Engineer: The target is dihydroneopterin aldolase from Burkholderiales: MLPAFRFQPPATPADKGTRSSQVLGLQRPAKPDLLLIRKLALPARIGVYDWEQEAPQPIVLDLCFEPPASPASVTDRLEDTVDYAQVVARLREIALAEPKQLVEAMAHRMAEVLMEEFDARWVSLELVKTAPIPGSEVGIRIERQR

The starting antibody Fv is: VH: EVQLVESGGGLIQPGGSLRLSCAASGFTFSRYEMSWVRQAPGKGLEWVSVIFVGGSTFYADSVKGRFTISRDNSKNTLYLQMSSLRAEDTAVYYCARSSGYEMGYWGQGTMVTVSS VL: DIQMTQSPFTLSASVGDRVTITCRASQSIFSSLNWYQQKPGKAPKLLIYASNNLYSGVPSRFSGSESGTDFTLTISSLQPEDFATYYCQQYYDIPLTFGQGTKVEIK

Here is the predicted structure of the unmutated complex.
């Protein structure tokens, strides 16, 4: 059994019939390219207390997502790739215009927009805000897939 | 070369209506939030309204219910529909492109005068 | 609404002077402050964003700083083209709000 780089047990040399079926871990699908936005600070209307919703508080997003298939790496054209500025603009709009009580609800909504409007096939998003307890931060990390 | 050109200002009586336009060029219009900012003669700047990329709109309390911001991305044009105009709405109206943090590009402004 | 209070309202200065203009927010706005310059008959021009970041094409004699809810625009050596009115503007919350302005005049 080979260590960590294989997800299926290899045929042992001992598996005499494993010859050709040496279809070894070398057939794993290539992992998709991911787009990253890190340390995105946004003002957000979020929280369960009235005072938390009356004025926005800063949240920090760290996200990555699988964009739709695109020829951008071949064509080098902006229209062939996801526009980071538009992603940021939409996430900021959500944070300001769609108040939520729970970080889970806001993170879910942001992931939903990435999947519906930017055709992301997979999203990982971490949202952190200042907790009501002094000196602490709270947040959620979610993963969504189509 | 980002350009924003306002038009549609003029003299109007109280209670009247006007529609301002802002023609945008030199950037992908649909990617940016857009604001209207006004300045009464001899006075400071006052934010009027914003339309976000996703279509959410917000208004200053002084114009809420009377003004409507809109955009037509196919024409690269921002609009401000003003109704029930009052003397205190007299101002130069600027459109501005925002990128969430700052208004880096402004038009030349169009003058609206509300007077009987 | 977040109120932005600028001081002074008017400031007289000579070319070469160091000029400071202050702006106070009525609540915490977490560096979400811009500074604009406006000359008569012209649209405002962005100088500083996010409290202390110099906008593209703005001379390095302009700088911004913050302490709590107090924000400062500094012109290190005033030039003839710097006689103008200056506005701070918060973008932390809607509605967006401007300070009342500071007119910098020739002494």

Analyst: All structures and binding effects here are computed, and none has been measured.

Engineer: Numbering each chain sequentially, will the target be bound less tightly after VH R31K and F52L?

Analyst: Yes, far less tightly, the prediction says. VH R31 only grazes target Q86, while the VH F52 ring rests against target E93. The variant has no reliable pose. Losing the ring's broad surface may matter, but the two mutations cannot be separated.

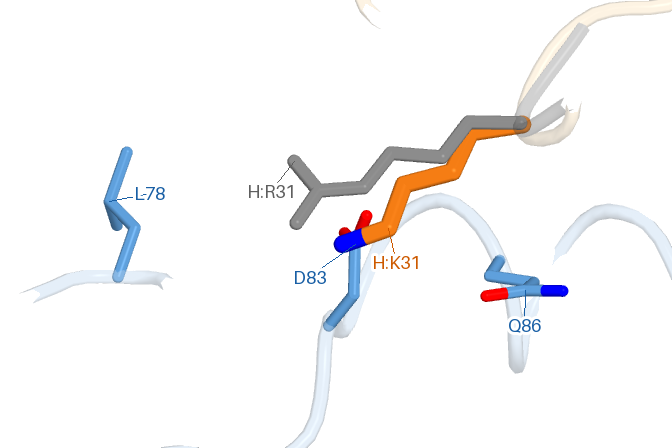
VH R31K, overlaid on the parent pose near target D83 and Q86, with the old side chain gray, the new one orange and target residues blue. The close-ups each come from a single predicted structure, whose polar contacts are dashed; some don't hold up in repeat predictions, and the text doesn't count them.

Engineer: Do VH E33Q and Y101P favour or disfavour binding?

Analyst: They are predicted to do neither. VH 33 trades a faint contact with target R92 for one with A89, and VH 101 loses its brush with target L40. Neither side chain seems to contribute much in this parent sequence.

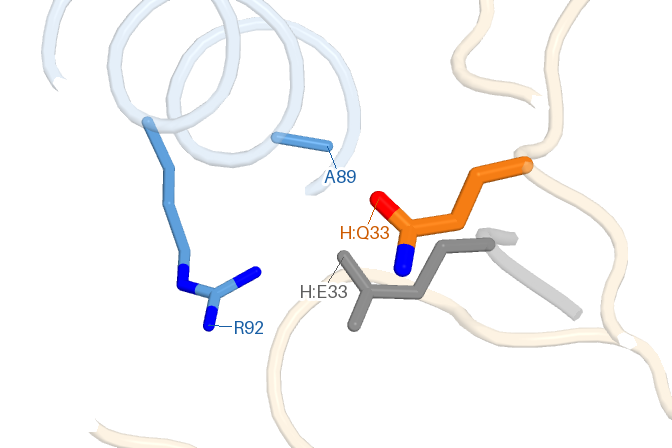
VH E33Q beside target A89 and R92.

Engineer: How would you characterise binding with VH S56T and Y101F?

Analyst: Severely impaired, as modelled, with no dependable pose. VH S56 packs against target E93 and hydrogen-bonds to it, including through the backbone. Threonine keeps a hydroxyl, but its branch may crowd that arrangement. VH Y101 has little contact to lose, so I suspect position 56.

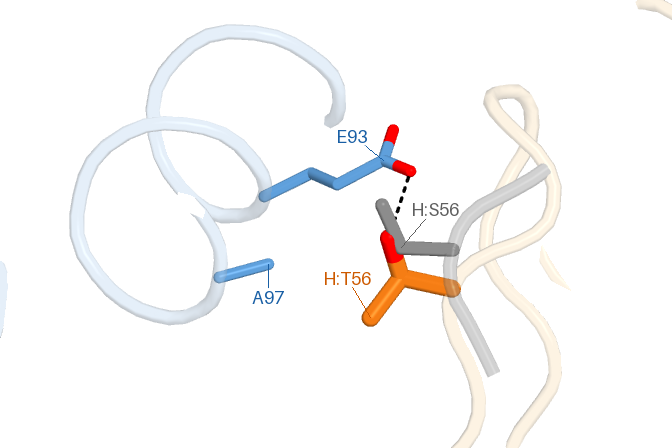
VH S56T beside target E93 and A97.

Engineer: Tighter or looser after VH F52K and VL D93M?

Analyst: Much looser, by prediction, and the binder cannot be placed with confidence. The pair removes both the ring against target E93 and the VL D93 salt bridge to target R45. Uncharged methionine cannot replace that bridge, though either loss could be responsible.

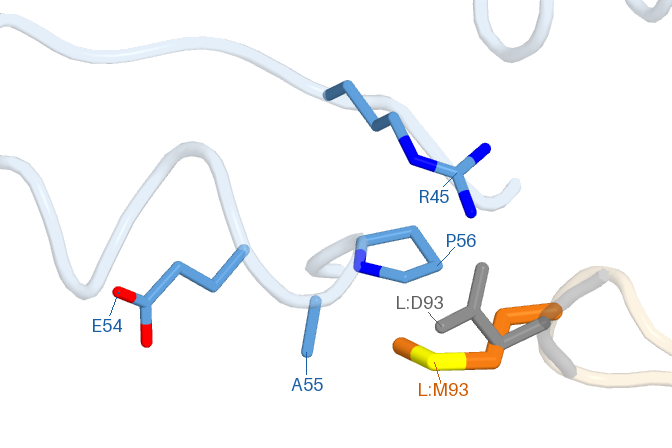
VL D93M, overlaid on the parent pose near target R45 and P56.

Engineer: Is binding lower or higher after VL F30V and Y92L?

Analyst: Predicted binding is lower. Both rings lie against target P58, and VL Y92 also covers target P43. The valine makes no lasting contact, the leucine only skims target P43 and R92, and the neighbouring salt bridge to target R45 disappears. Prolines stack well against aromatic faces, which these smaller side chains lack.

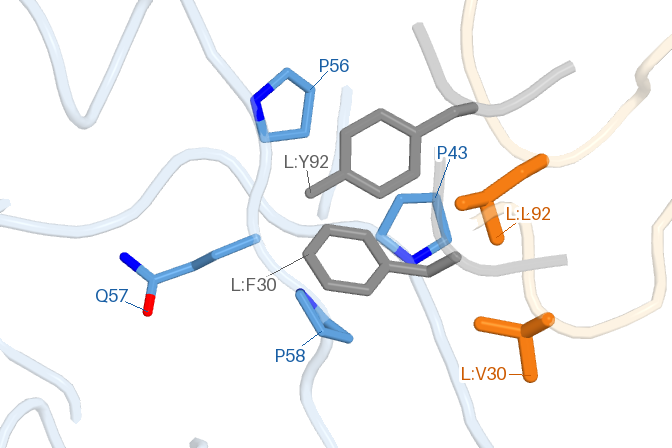
VL Y92L and F30V near target P43, P56 and P58.

Engineer: Does the binder do better with VH F52Q and V53R?

Analyst: No, it is predicted to do far worse, without a trustworthy pose. In the parent sequence, VH F52 and V53 pack against target E93 and R90. Both become polar, and the new arginine could be repelled by target R90.

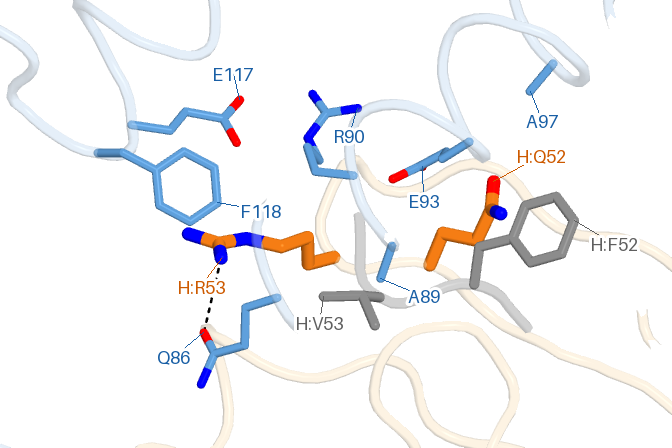
VH V53R and F52Q near target A89, R90 and E93.

Engineer: Will the target be held less tightly after VH R31E and F52L?

Analyst: Yes, far less in the model, again with no settled pose. VH 31, only lightly touching target Q86, reverses its charge, and the ring against target E93 goes. F52L fares badly with either charge at VH 31, which points to the ring without isolating it.

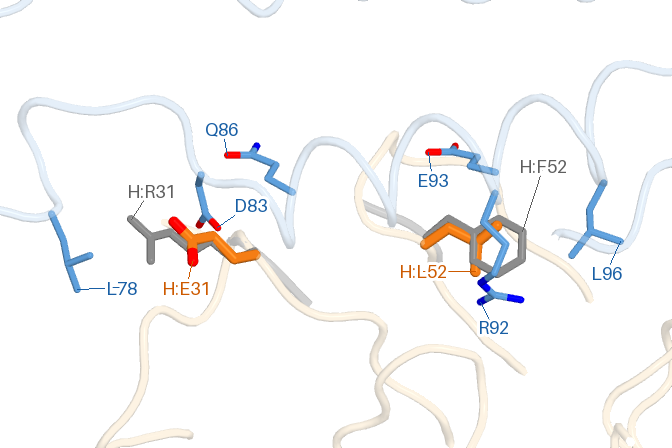
VH R31E and F52L, overlaid on the parent pose near target D83, Q86 and E93.

Engineer: What is your view of VH S56I and F58L, favourable or unfavourable?

Analyst: Strongly unfavourable, according to the prediction, and no convincing pose emerges. Isoleucine lacks the hydroxyl VH S56 offers target E93 and branches near the backbone, like threonine. Leucine also replaces the ring lying on target A97, so the blame may be shared.

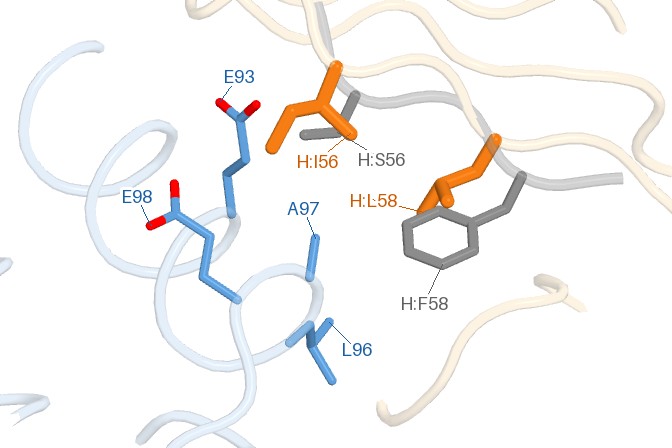
VH S56I and F58L near target E93, L96 and A97.

Engineer: Characterise the outcome of VH S56K and VL L96F.

Analyst: Improved predicted binding, so this becomes the parent sequence. VH 56 gives up its hydrogen bonds to target E93 and packs against A97, while VH V53 gains a backbone hydrogen bond to target E93. Serine is therefore dispensable, and unbranched lysine may fit where branched residues do not.

VL 96, previously without stable contact, now reaches target L96, as does VL I94, and VH F52 gains target A97. This fuller hydrophobic cover plausibly helps, though neither mutation earns the credit alone.

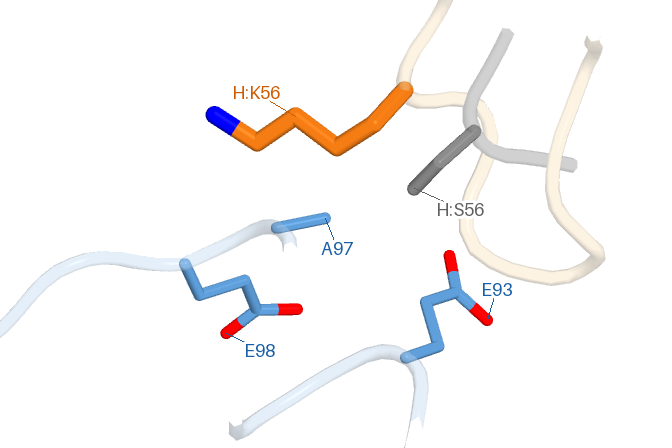
VH S56K near target E93, A97 and E98.

Engineer: Is binding tighter or looser with VH E33I and VL I94F?

Analyst: It is expected to be far looser, with the pose unresolved. In this parent sequence VH E33 forms a salt bridge with target R92, which isoleucine cannot keep. VL I94 already sits against target L96, where a bulkier ring may not fit.

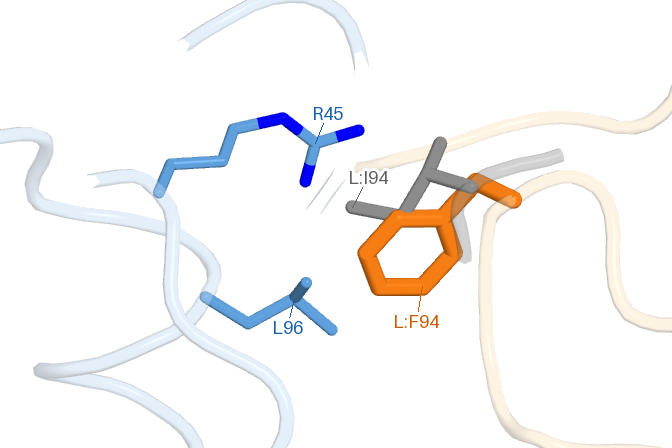
VL I94F near target R45 and L96.

Engineer: Lower or higher binding after VH G100Q and VL S32L?

Analyst: Higher, as computed, and both mutations join the parent sequence. VH 100 keeps its backbone hydrogen bond to target R92, while the new amide bonds to the backbone of target A41 and the side chain meets target V88. VL 32 goes from no stable contact to packing against target F7.

The pose also moves. VH G55 and K56 replace V53 in backbone bonding to target E93, and VL Y91 loses its bond to target R92, so the gain is hard to assign.

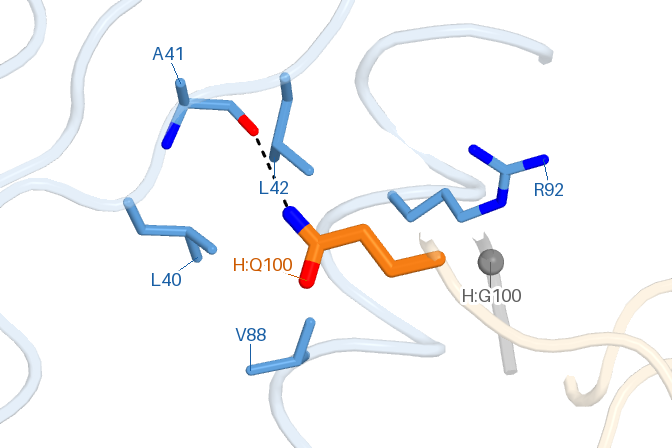
VH G100Q near target A41, V88 and R92, with the old binder overlaid on the new pose.

Engineer: Does it bind better with VH Q100G and VL F30T?

Analyst: No, about the same in prediction, so the parent sequence stays. Glycine keeps only the backbone bond to target R92, and threonine keeps target P58 but loses F5 and F7. The shifted pose also drops the VH E33 salt bridge. New packing may compensate: VH Y101 on target V88 and R92, and VL L32 on target P43.

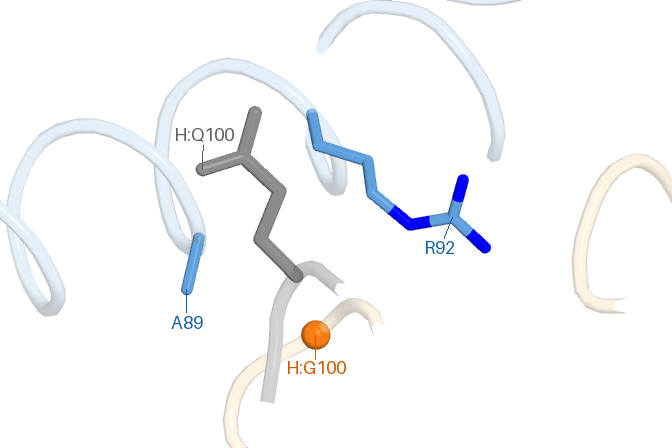
VH Q100G near target A89 and R92, with the old binder overlaid on the new pose.

Engineer: Will the grip be less tight after VH Q100G and Y101F?

Analyst: No, it is modelled as about equally tight. The bond to target A41 goes, as do VH Y101's hydrogen bond to the target Q8 backbone and its packing along Q8 to P10. The pose shifts, and phenylalanine settles against target L42, V88 and R92, perhaps filling space the glutamine vacates.

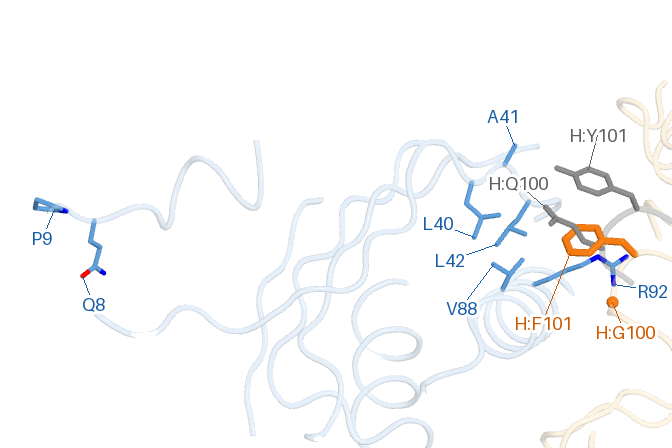
VH Y101F and Q100G near target Q8, A41, L42, V88 and R92.

Engineer: Do VH Y101F and VL F30T work for or against binding?

Analyst: Neither, the model suggests. With glutamine still at VH 100, the phenylalanine only grazes target A41. VL T30 retains target P58, and VL L32 gains target P43. Both mutations surrender contacts with the target's N-terminal stretch at no evident cost, so that stretch seems a dispensable foothold.

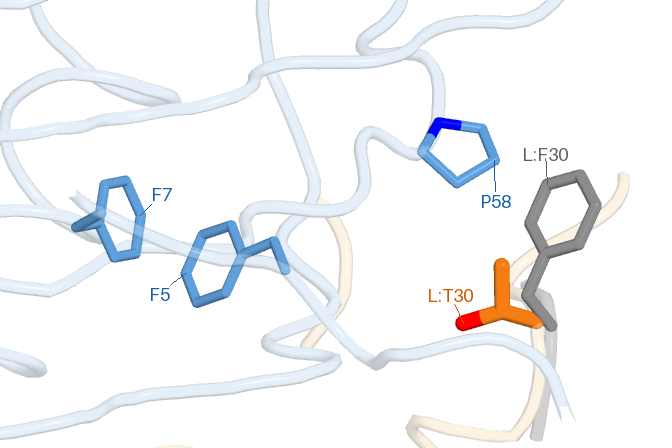
VL F30T near target F5, F7 and P58.

Engineer: How does binding fare with VL Y92V and D93V?

Analyst: It is predicted to be heavily impaired. VL Y92 packs against target F7, P43 and P56 and hydrogen-bonds to the P56 backbone, whereas valine keeps only P43. VL V93 still touches target P56 but cannot form the salt bridge to R45, and VL I94 leaves target L96. Hydrophobic contact alone seems insufficient here.

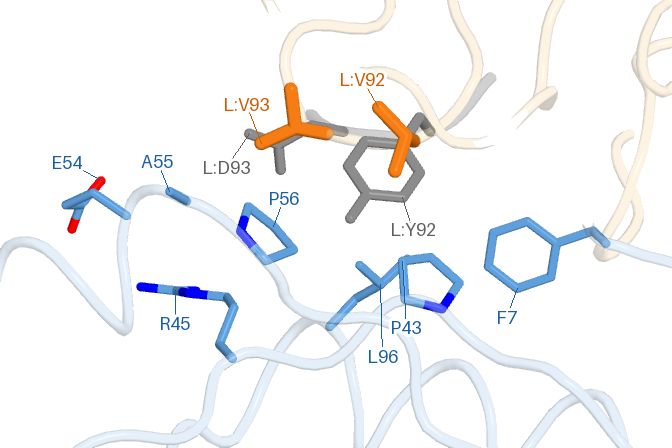
VL Y92V and D93V near target P43, R45 and P56.

Engineer: Tighter or looser with VH S98G and Y101F?

Analyst: Tighter, by prediction, making this the new parent sequence. VH 98 has no lasting target contact before or after, and VH 101 loses target Q8 to P10 without a replacement. The contacts do not explain the gain. Glycine might let CDR-H3 relax, but that is conjecture.

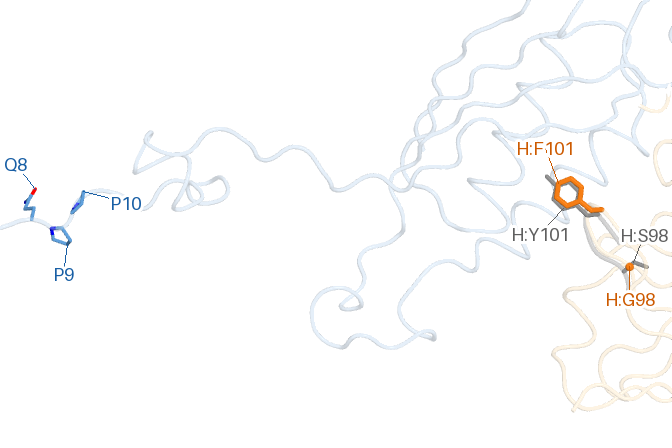
VH Y101F and S98G near target Q8, P9 and P10.

Engineer: Which design is best overall?

Analyst: That one, carrying VH S56K, S98G, G100Q and Y101F with VL S32L and L96F. It is predicted to bind far better than the start, with a confidently modelled interface.

Its sequence is: VH: EVQLVESGGGLIQPGGSLRLSCAASGFTFSRYEMSWVRQAPGKGLEWVSVIFVGGKTFYADSVKGRFTISRDNSKNTLYLQMSSLRAEDTAVYYCARGSQFEMGYWGQGTMVTVSS VL: DIQMTQSPFTLSASVGDRVTITCRASQSIFSLLNWYQQKPGKAPKLLIYASNNLYSGVPSRFSGSESGTDFTLTISSLQPEDFATYYCQQYYDIPFTFGQGTKVEIK

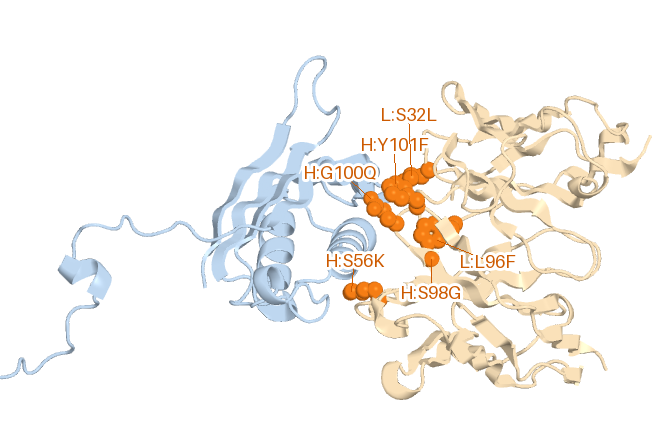
The whole final complex, with the target pale blue, the binder pale orange and side chains that differ from the start as orange spheres.

Engineer: What does this target want from a binder?

Analyst: The predictions favour a close fit along the target helix from A89 to A97. VH G54, G55 and K56 offer backbone hydrogen bonds to target E93, flanked by aromatic VH F52 and F58 and compact, hydrophobic V53. VL I94 and F96 cover target L96. On the target's proline patch, aromatic VL Y92 covers P43 and P56, while VL 30 tolerates threonine against P58.

Complementary charges complete the modelled interface: VL D93 with target R45, VH E33 with target R92, and VH R31 with target D83. VH Q100 adds a bond to target A41 but appears replaceable.

The predictions argue against losing the rings at VH 52 or VL 92, removing the VL 93 charge, branching at VH 56, or enlarging VH 53 or VL 94. Since every mutation comes paired with another, each warning is an inference.